Designing a minibinder against TFIIB zinc-binding

Target sequence, TFIIB zinc-binding: MSDIRLVNVVPIVNGWNDAAKKNLEEAKTLMASGNHLDYNKGVVKESVAKLVSGFADDLMKAPAVDPESRRPVSHWVLQRSVAYCERCRKGYRITNGGANVLTFSYCPNCGAKMEDNNA

Starting binder sequence: STDDEAKEVAEFIAGLLKAIKKEAEPLRKQLEEVKKVAEENPDDDETEWIEVLEEFIKALEKMIKQLEEILEEI

Modelled complex:
Amino acid sequence: MSDIRLVNVVPIVNGWNDAAKKNLEEAKTLMASGNHLDYNKGVVKESVAKLVSGFADDLMKAPAVDPESRRPVSHWVLQRSVAYCERCRKGYRITNGGANVLTFSYCPNCGAKMEDNNA
Amino acid sequence: STDDEAKEVAEFIAGLLKAIKKEAEPLRKQLEEVKKVAEENPDDDETEWIEVLEEFIKALEKMIKQLEEILEEI
């Protein structure tokens, strides 16, 4: 449900910037041809590229719903030698001397952000 | 609240959408004028501008459609 309200504008911004780049490359070709009509078409395509790039910059400034702020929050619960994610209840055995899941910022099963108490 | 965050994004996208539509409107009027001149003077260089204007307007309309799709998802 919350993912429906998240707007990731980056793919759209990238698409607009790619279109701007394409128009700029076509403008270079047209303006180099030595034909007056081609040159004028190239100038317009360059103007399109600048306008589209400007709108892409504006879109990138959208107040994003930060996916991190909407990420579920959980805590590690240690019982015996197993750390459980409080949210999804997946357990991971804690081993001595090696990497252990208590140091993870995110639950590897459900993706919740694992915070200290009083975060 | 999450509704407030979604509203803020929607208002920003709507403002950008309005700005893009404002850029497209005079281009559509100019295209109509160029087409009329071209119909009256078929050998005029203005007929070659139709393709350029149509491509420009098409790019803006694609951007408008993409932003309208965002608003539908919010």

All structures here are computer models, and all binding effects are predicted from them rather than measured.

1. Q: Do the binder mutations E5D, E8D, F12L and L60N improve binding, or are they a liability? A: They are a predicted liability. In the starting design, binder Glu8 touches target Pro63, Phe12 rests on target Lys61, Ala62 and Pro63, and Leu60 meets target Leu51, while Glu5 has no steady partner. The mutant cannot be placed reliably on the target. Lost hydrophobic surface may be responsible, but no single mutation can be blamed. The starting design remains the incumbent, the best so far, on which new mutations are made.

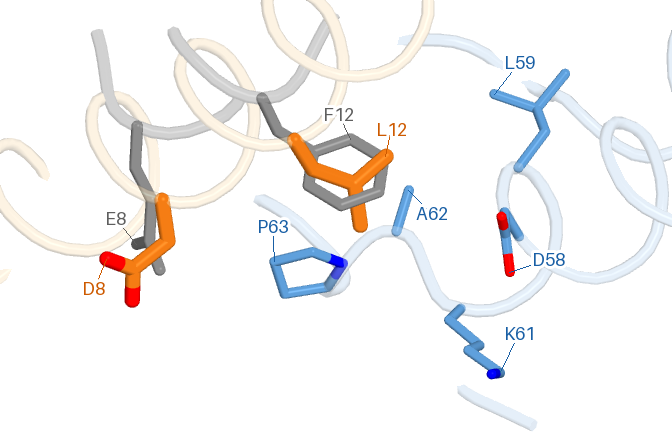
F12L and E8D near target Asp58, Lys61, Ala62 and Pro63, with old side chains gray, new ones orange and target residues blue. Throughout, dashed lines are the polar contacts of just the one model drawn; the text counts only contacts that most of the models share.

2. Q: Do T2S and F12H affect how the binder binds the target? A: They don't appear to: predicted binding is about the same. Binder Ser2 lacks the backbone hydrogen bond that joins Thr2 to target Arg70. Binder His12 keeps only Pro63 of the phenylalanine's partners but adds a hydrogen bond to the backbone of target Asp58. The binder shifts, and its Glu8 leaves target Pro63. Gains and losses may cancel, and the incumbent stays.

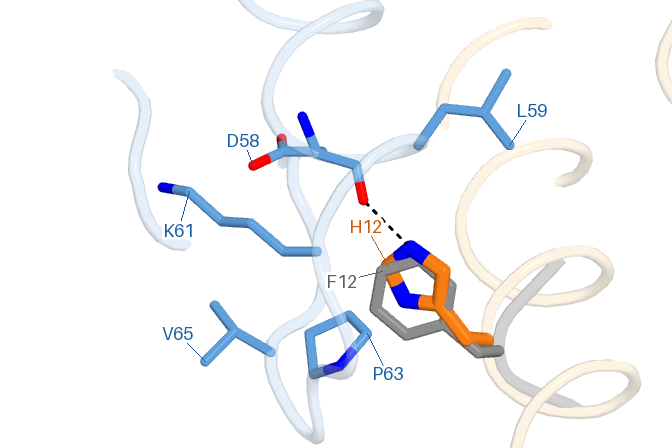
F12H near target Asp58, Lys61 and Pro63, with the old binder laid onto the new pose.

3. Q: Could F12Q and Q66F cost the binder some of its grip? A: Yes, the predicted grip loosens. The binder gives up both the ring that covers target Lys61 through Pro63 and the amide that hydrogen bonds to target Trp16. Either loss could matter, and no dependable bound arrangement emerges. Neither mutation is kept.

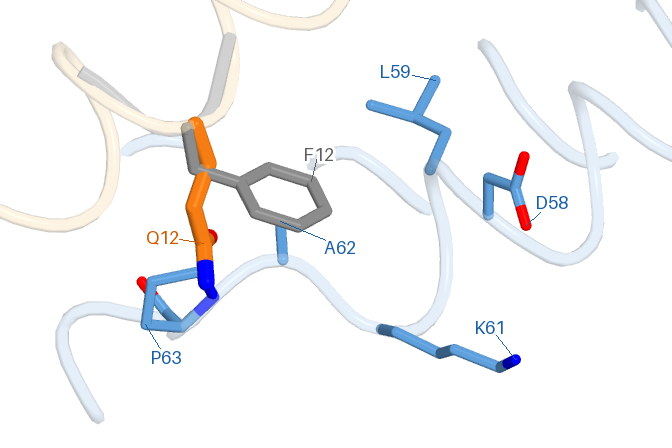
F12Q laid onto the earlier design's pose, near target Lys61, Ala62 and Pro63.

4. Q: Does M63F help binding or hinder it? A: It is predicted to hinder it. Binder Met63, on the second helix, nestles against target Trp16, Val52 and Phe55. A flexible methionine may fit among these where a rigid ring cannot, though the mutant's placement is too uncertain to confirm this. The methionine stays.

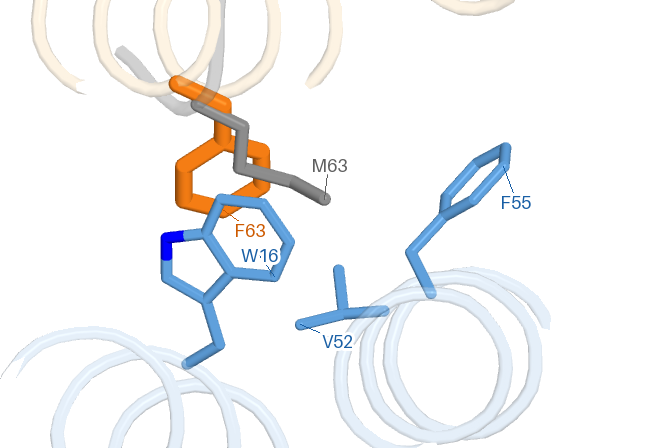
M63F laid onto the earlier design's pose, near target Trp16, Val52 and Phe55.

5. Q: Does F12Y make a difference to binding? A: It seems to: predicted binding improves. Binder Tyr12 keeps the ring's contacts with target Lys61, Ala62 and Pro63, and it also leans on target Asp58 and hydrogen bonds to its backbone. Elsewhere, binder Thr2 picks up target Ser69. Tyrosine is phenylalanine with a hydroxyl, so the likely benefit is a polar anchor added at no cost in packing. This design becomes the incumbent.

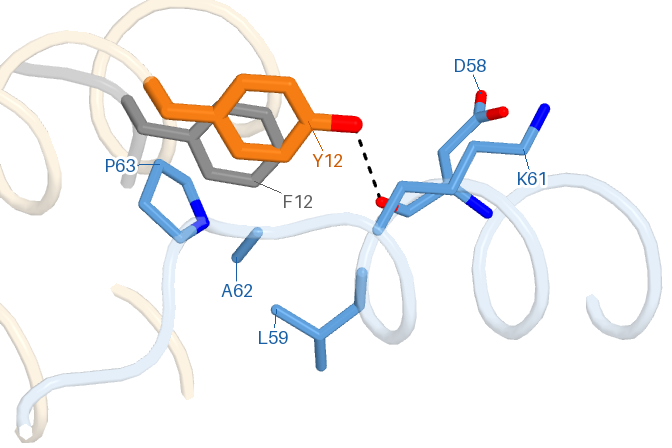
F12Y beside target Asp58, Lys61, Ala62 and Pro63.

6. Q: Could E8A loosen the binder's hold on the target? A: No, the modelled hold tightens. Binder Glu8 lies against target Pro63, whereas Ala8 only grazes it, so the contacts do not explain the gain. Alanine may steady the first helix, or spare the binder from holding an unpaired charge against a nonpolar ring. E8A joins F12Y in the incumbent.

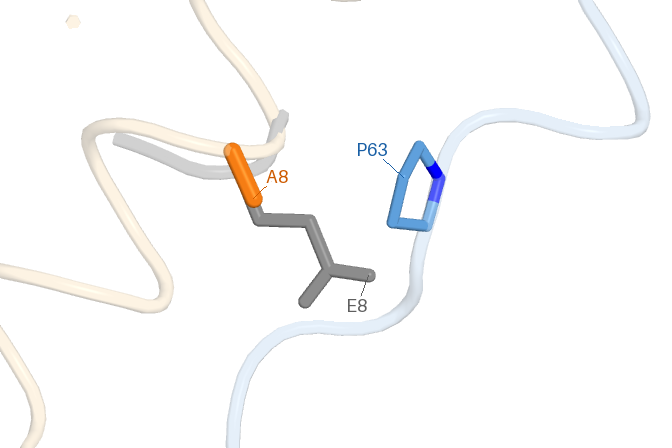
E8A beside target Pro63.

7. Q: Is Y12H an improvement or a liability? A: It is predicted to be a large liability. Binder His12 still hydrogen bonds to the backbone of target Asp58 and touches Ala62 and Pro63, but it no longer packs against Asp58 or Lys61. This suggests that the hydrogen bond is not enough without tyrosine's larger ring. The incumbent keeps Tyr12.

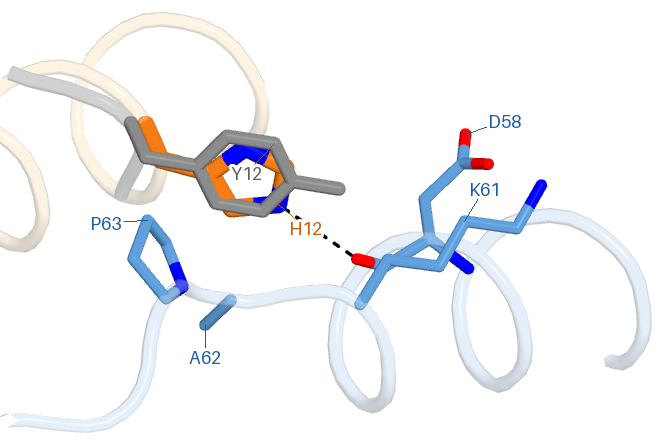
Y12H beside target Asp58, Lys61, Ala62 and Pro63.

8. Q: Do Y12H, L16I, E55S and I74L together affect binding? A: They seem to: predicted binding weakens greatly. Binder His12 again keeps its hydrogen bond but loses the packing against target Asp58. Binder Ile16 holds target Asp58 and Leu59 but lets go of Phe55, and binder Ser55 forfeits the salt bridge to target Lys45. New contacts from binder Leu74 to target Val7 and from binder Ala19 to target Phe55 do not compensate. Since Y12H is very costly alone, the other mutations cannot be judged. None is kept.

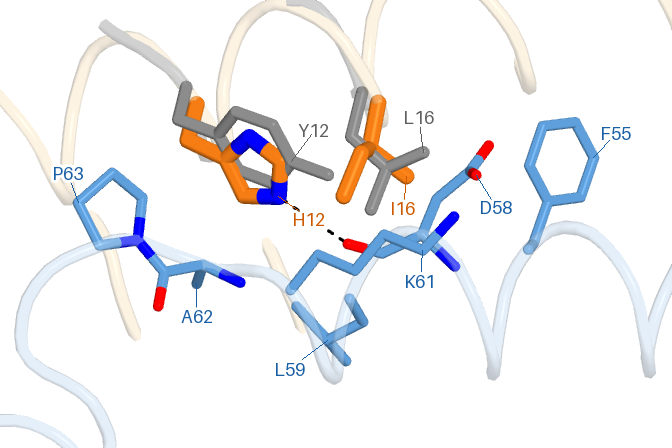
Y12H and L16I near target Phe55, Asp58, Leu59 and Pro63.

9. Q: Could E5Q cost the binder some grip? A: No, the predicted grip stays about as before. In the incumbent, binder Glu5 touches target Asp66 and hydrogen bonds to its backbone, which brings two negative charges close. Gln5 has no lasting contact, the binder shifts, and its Val9 leaves target Val65. Relief from repulsion may offset the lost contacts. The incumbent is unchanged.

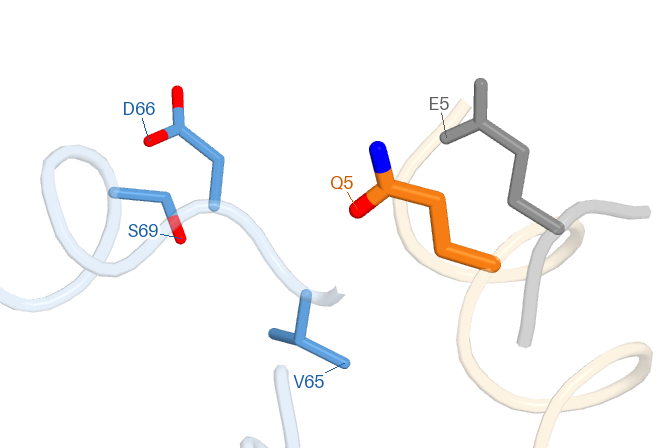
E5Q near target Val65, Asp66 and Ser69.

10. Q: Does E5I improve binding, or is it a liability? A: It is a predicted liability. Binder Ile5 trades the contacts with target Asp66 for packing against target Val65. Glutamine loses the Asp66 contacts without harm, so the trouble may lie in isoleucine itself, which is nonpolar and, being branched near the backbone, less suited to a helix. Glu5 stays.

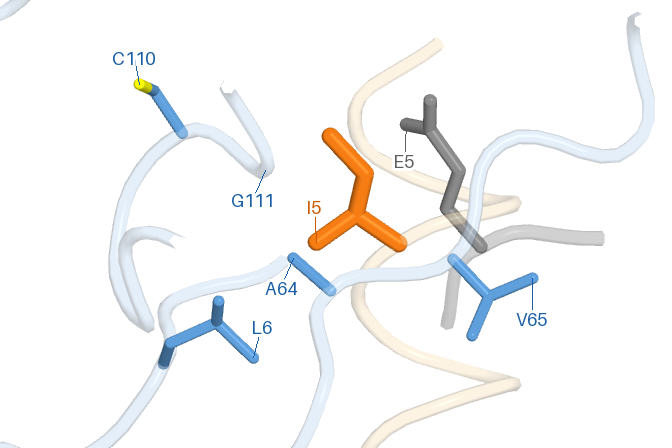
E5I near target Leu6, Ala64 and Val65, with the old binder laid onto the new pose.

11. Q: Do T2L and Y12L change how well the binder binds? A: They seem to: computed binding weakens sharply. Binder Thr2 has no steady partner in the incumbent, whereas Tyr12 engages target Asp58 and Lys61 through Pro63. The mutant finds no convincing position on the target. Leucine has neither ring nor hydroxyl, making Y12L the likelier cause, although it is not tested alone. The incumbent stands.

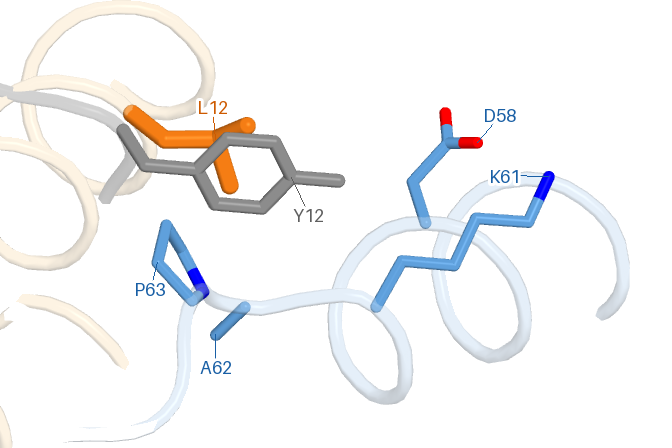
Y12L laid onto the earlier design's pose, near target Asp58, Lys61, Ala62 and Pro63.

12. Q: Could F56Y weaken the binder's grip? A: Yes, the modelled grip loosens. Binder Phe56 and Tyr56 both sit against target Val48 and Leu51, so the contacts leave the loss unexplained. Perhaps the hydroxyl, which has a hydrogen bond partner at binder position 12, sheds water here and gets nothing back from its nonpolar neighbors. Phe56 stays.

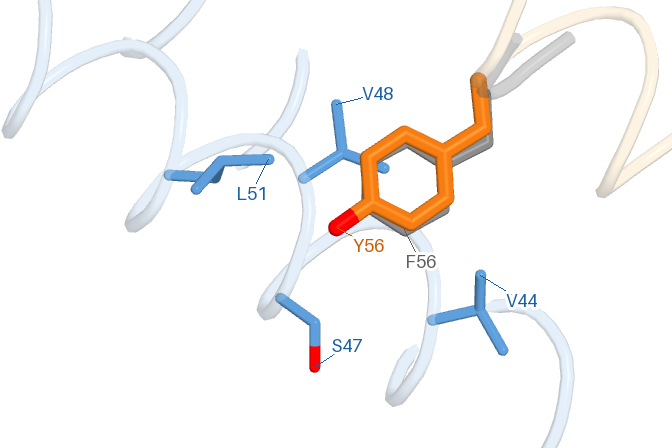
F56Y beside target Val44, Ser47, Val48 and Leu51.

13. Q: Is Y12N a help or a hindrance? A: It is predicted to be a major hindrance. Binder Asn12 reaches only target Pro63 and makes no hydrogen bond to Asp58. The binder also shifts, bringing its Glu48 near the like charge of target Asp38. Asparagine is probably too short to span the patch that tyrosine covers, and it is not adopted.

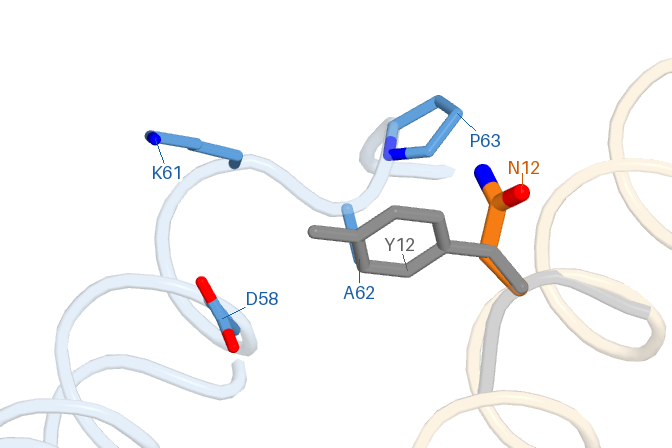
Y12N beside target Asp58, Lys61, Ala62 and Pro63.

14. Q: Do V52L and A59L have an effect on binding? A: They seem to: predicted binding improves greatly. Binder Leu52 keeps valine's contacts with target Lys41 and Val44 and adds Lys45. Binder Leu59 reaches target Ala19 and Val52, where alanine has no steady contact. Meanwhile, binder Ile20 regains target Trp16, and binder Val9 leaves target Pro63. The longer side chains probably fill gaps along the second helix, though their shares cannot be separated. Both enter the incumbent.

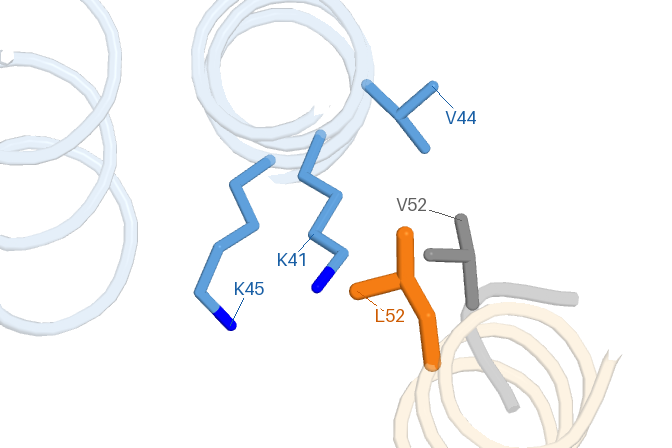
V52L beside target Lys41, Val44 and Lys45.

15. Q: Could V34H, P42G, L53Y and L60F cost the binder some of its hold? A: No, the predicted hold tightens. None of the four replaced residues steadily touches the target in the incumbent. Now binder Tyr53 meets target Val44 and binder Phe60 meets target Val52 and Phe55, while His34 and Gly42 remain without partners. Binder Asp45 gains target Leu37, but binder Leu52 and Leu59 lose target Val44 and Val52, respectively. The two rings plausibly extend the hydrophobic interface, though no mutation is isolated. All four are carried forward.

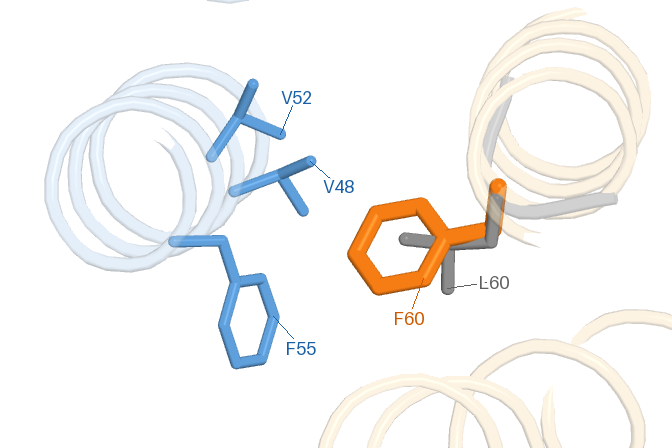
L60F beside target Val48, Val52 and Phe55.

16. Q: Do I20W and E73Y improve binding, or are they a liability? A: They are a predicted liability. Binder Trp20 keeps target Phe55 but swaps Trp16 for Val52. Binder Tyr73 rests on target Val7, where glutamate only brushes target Arg5. Binder Leu16 loses target Phe55, and binder Phe60 moves from target Val52 and Phe55 to Val48. The bulky tryptophan may be crowding its neighbors, although E73Y could contribute. Neither is kept.

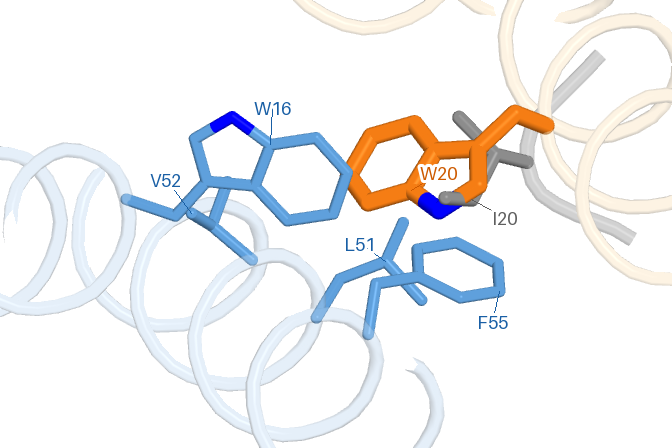
I20W near target Trp16, Leu51, Val52 and Phe55.

17. Q: Does A19M affect how the binder binds the target? A: It doesn't appear to change the predicted strength. Binder Ala19 scarcely reaches target Phe55, whereas Met19 contacts it along with target Pro67, Glu68, Arg71 and Tyr106. However, the binder shifts and its Leu16 loses target Phe55, which may cancel the gain. The incumbent stays.

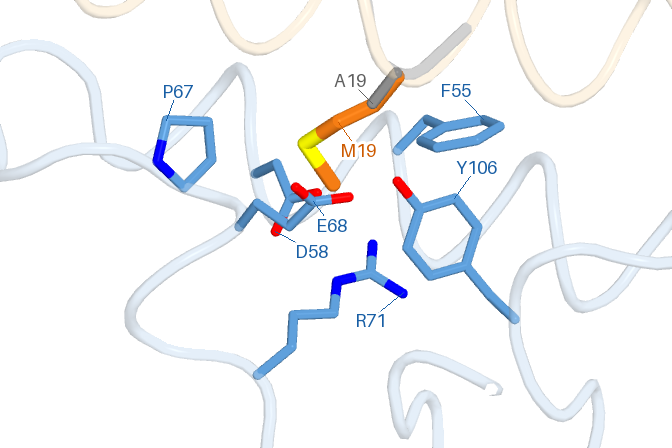
A19M near target Phe55, Pro67, Glu68, Arg71 and Tyr106, with the old binder laid onto the new pose.

Design 15 is the best overall and is predicted to bind far better than the start. It carries E8A, F12Y, V34H, P42G, V52L, L53Y, A59L and L60F.

Final binder sequence: STDDEAKAVAEYIAGLLKAIKKEAEPLRKQLEEHKKVAEENGDDDETEWIELYEEFIKLFEKMIKQLEEILEEI

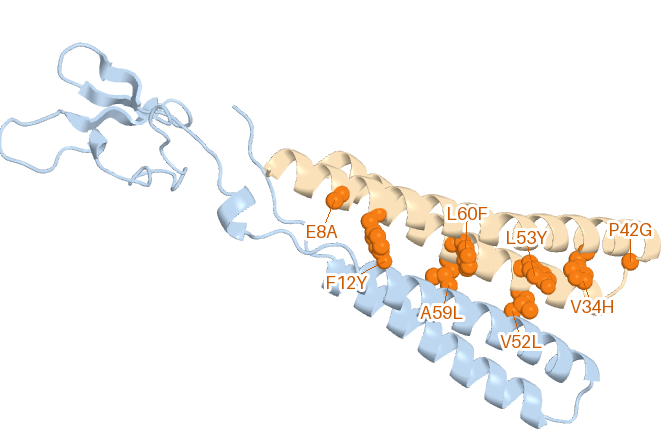
The final complex, with the target pale blue, the binder pale orange and side chains that differ from the start as orange spheres.

On the binder's first helix, the predictions favor tyrosine at position 12, apparently because it both covers target Asp58 and Lys61 through Pro63 and hydrogen bonds to the Asp58 backbone. They prefer alanine to glutamate at position 8. Medium-sized hydrophobic side chains, binder Leu16 and Ile20, share target Phe55.

On the second helix, they favor broad hydrophobic coverage: leucines at 52 and 59, aromatic rings at 53 and 60, phenylalanine at 56 and flexible methionine at 63, although the first four are supported only by combined mutations. Binder Trp49, Leu67 and Ile70 extend this surface but are untested. The best model also has salt bridges from binder Glu48 and Glu55 to target Lys41 and Lys45, and a hydrogen bond from binder Gln66 to target Trp16.

The predictions argue against smaller side chains at binder position 12, isoleucine at 5, a hydroxyl on the ring at 56, phenylalanine at 63 and, less certainly, tryptophan at 20. Added bulk appears to pay where it fills a gap, and less so where it displaces side chains that already fit.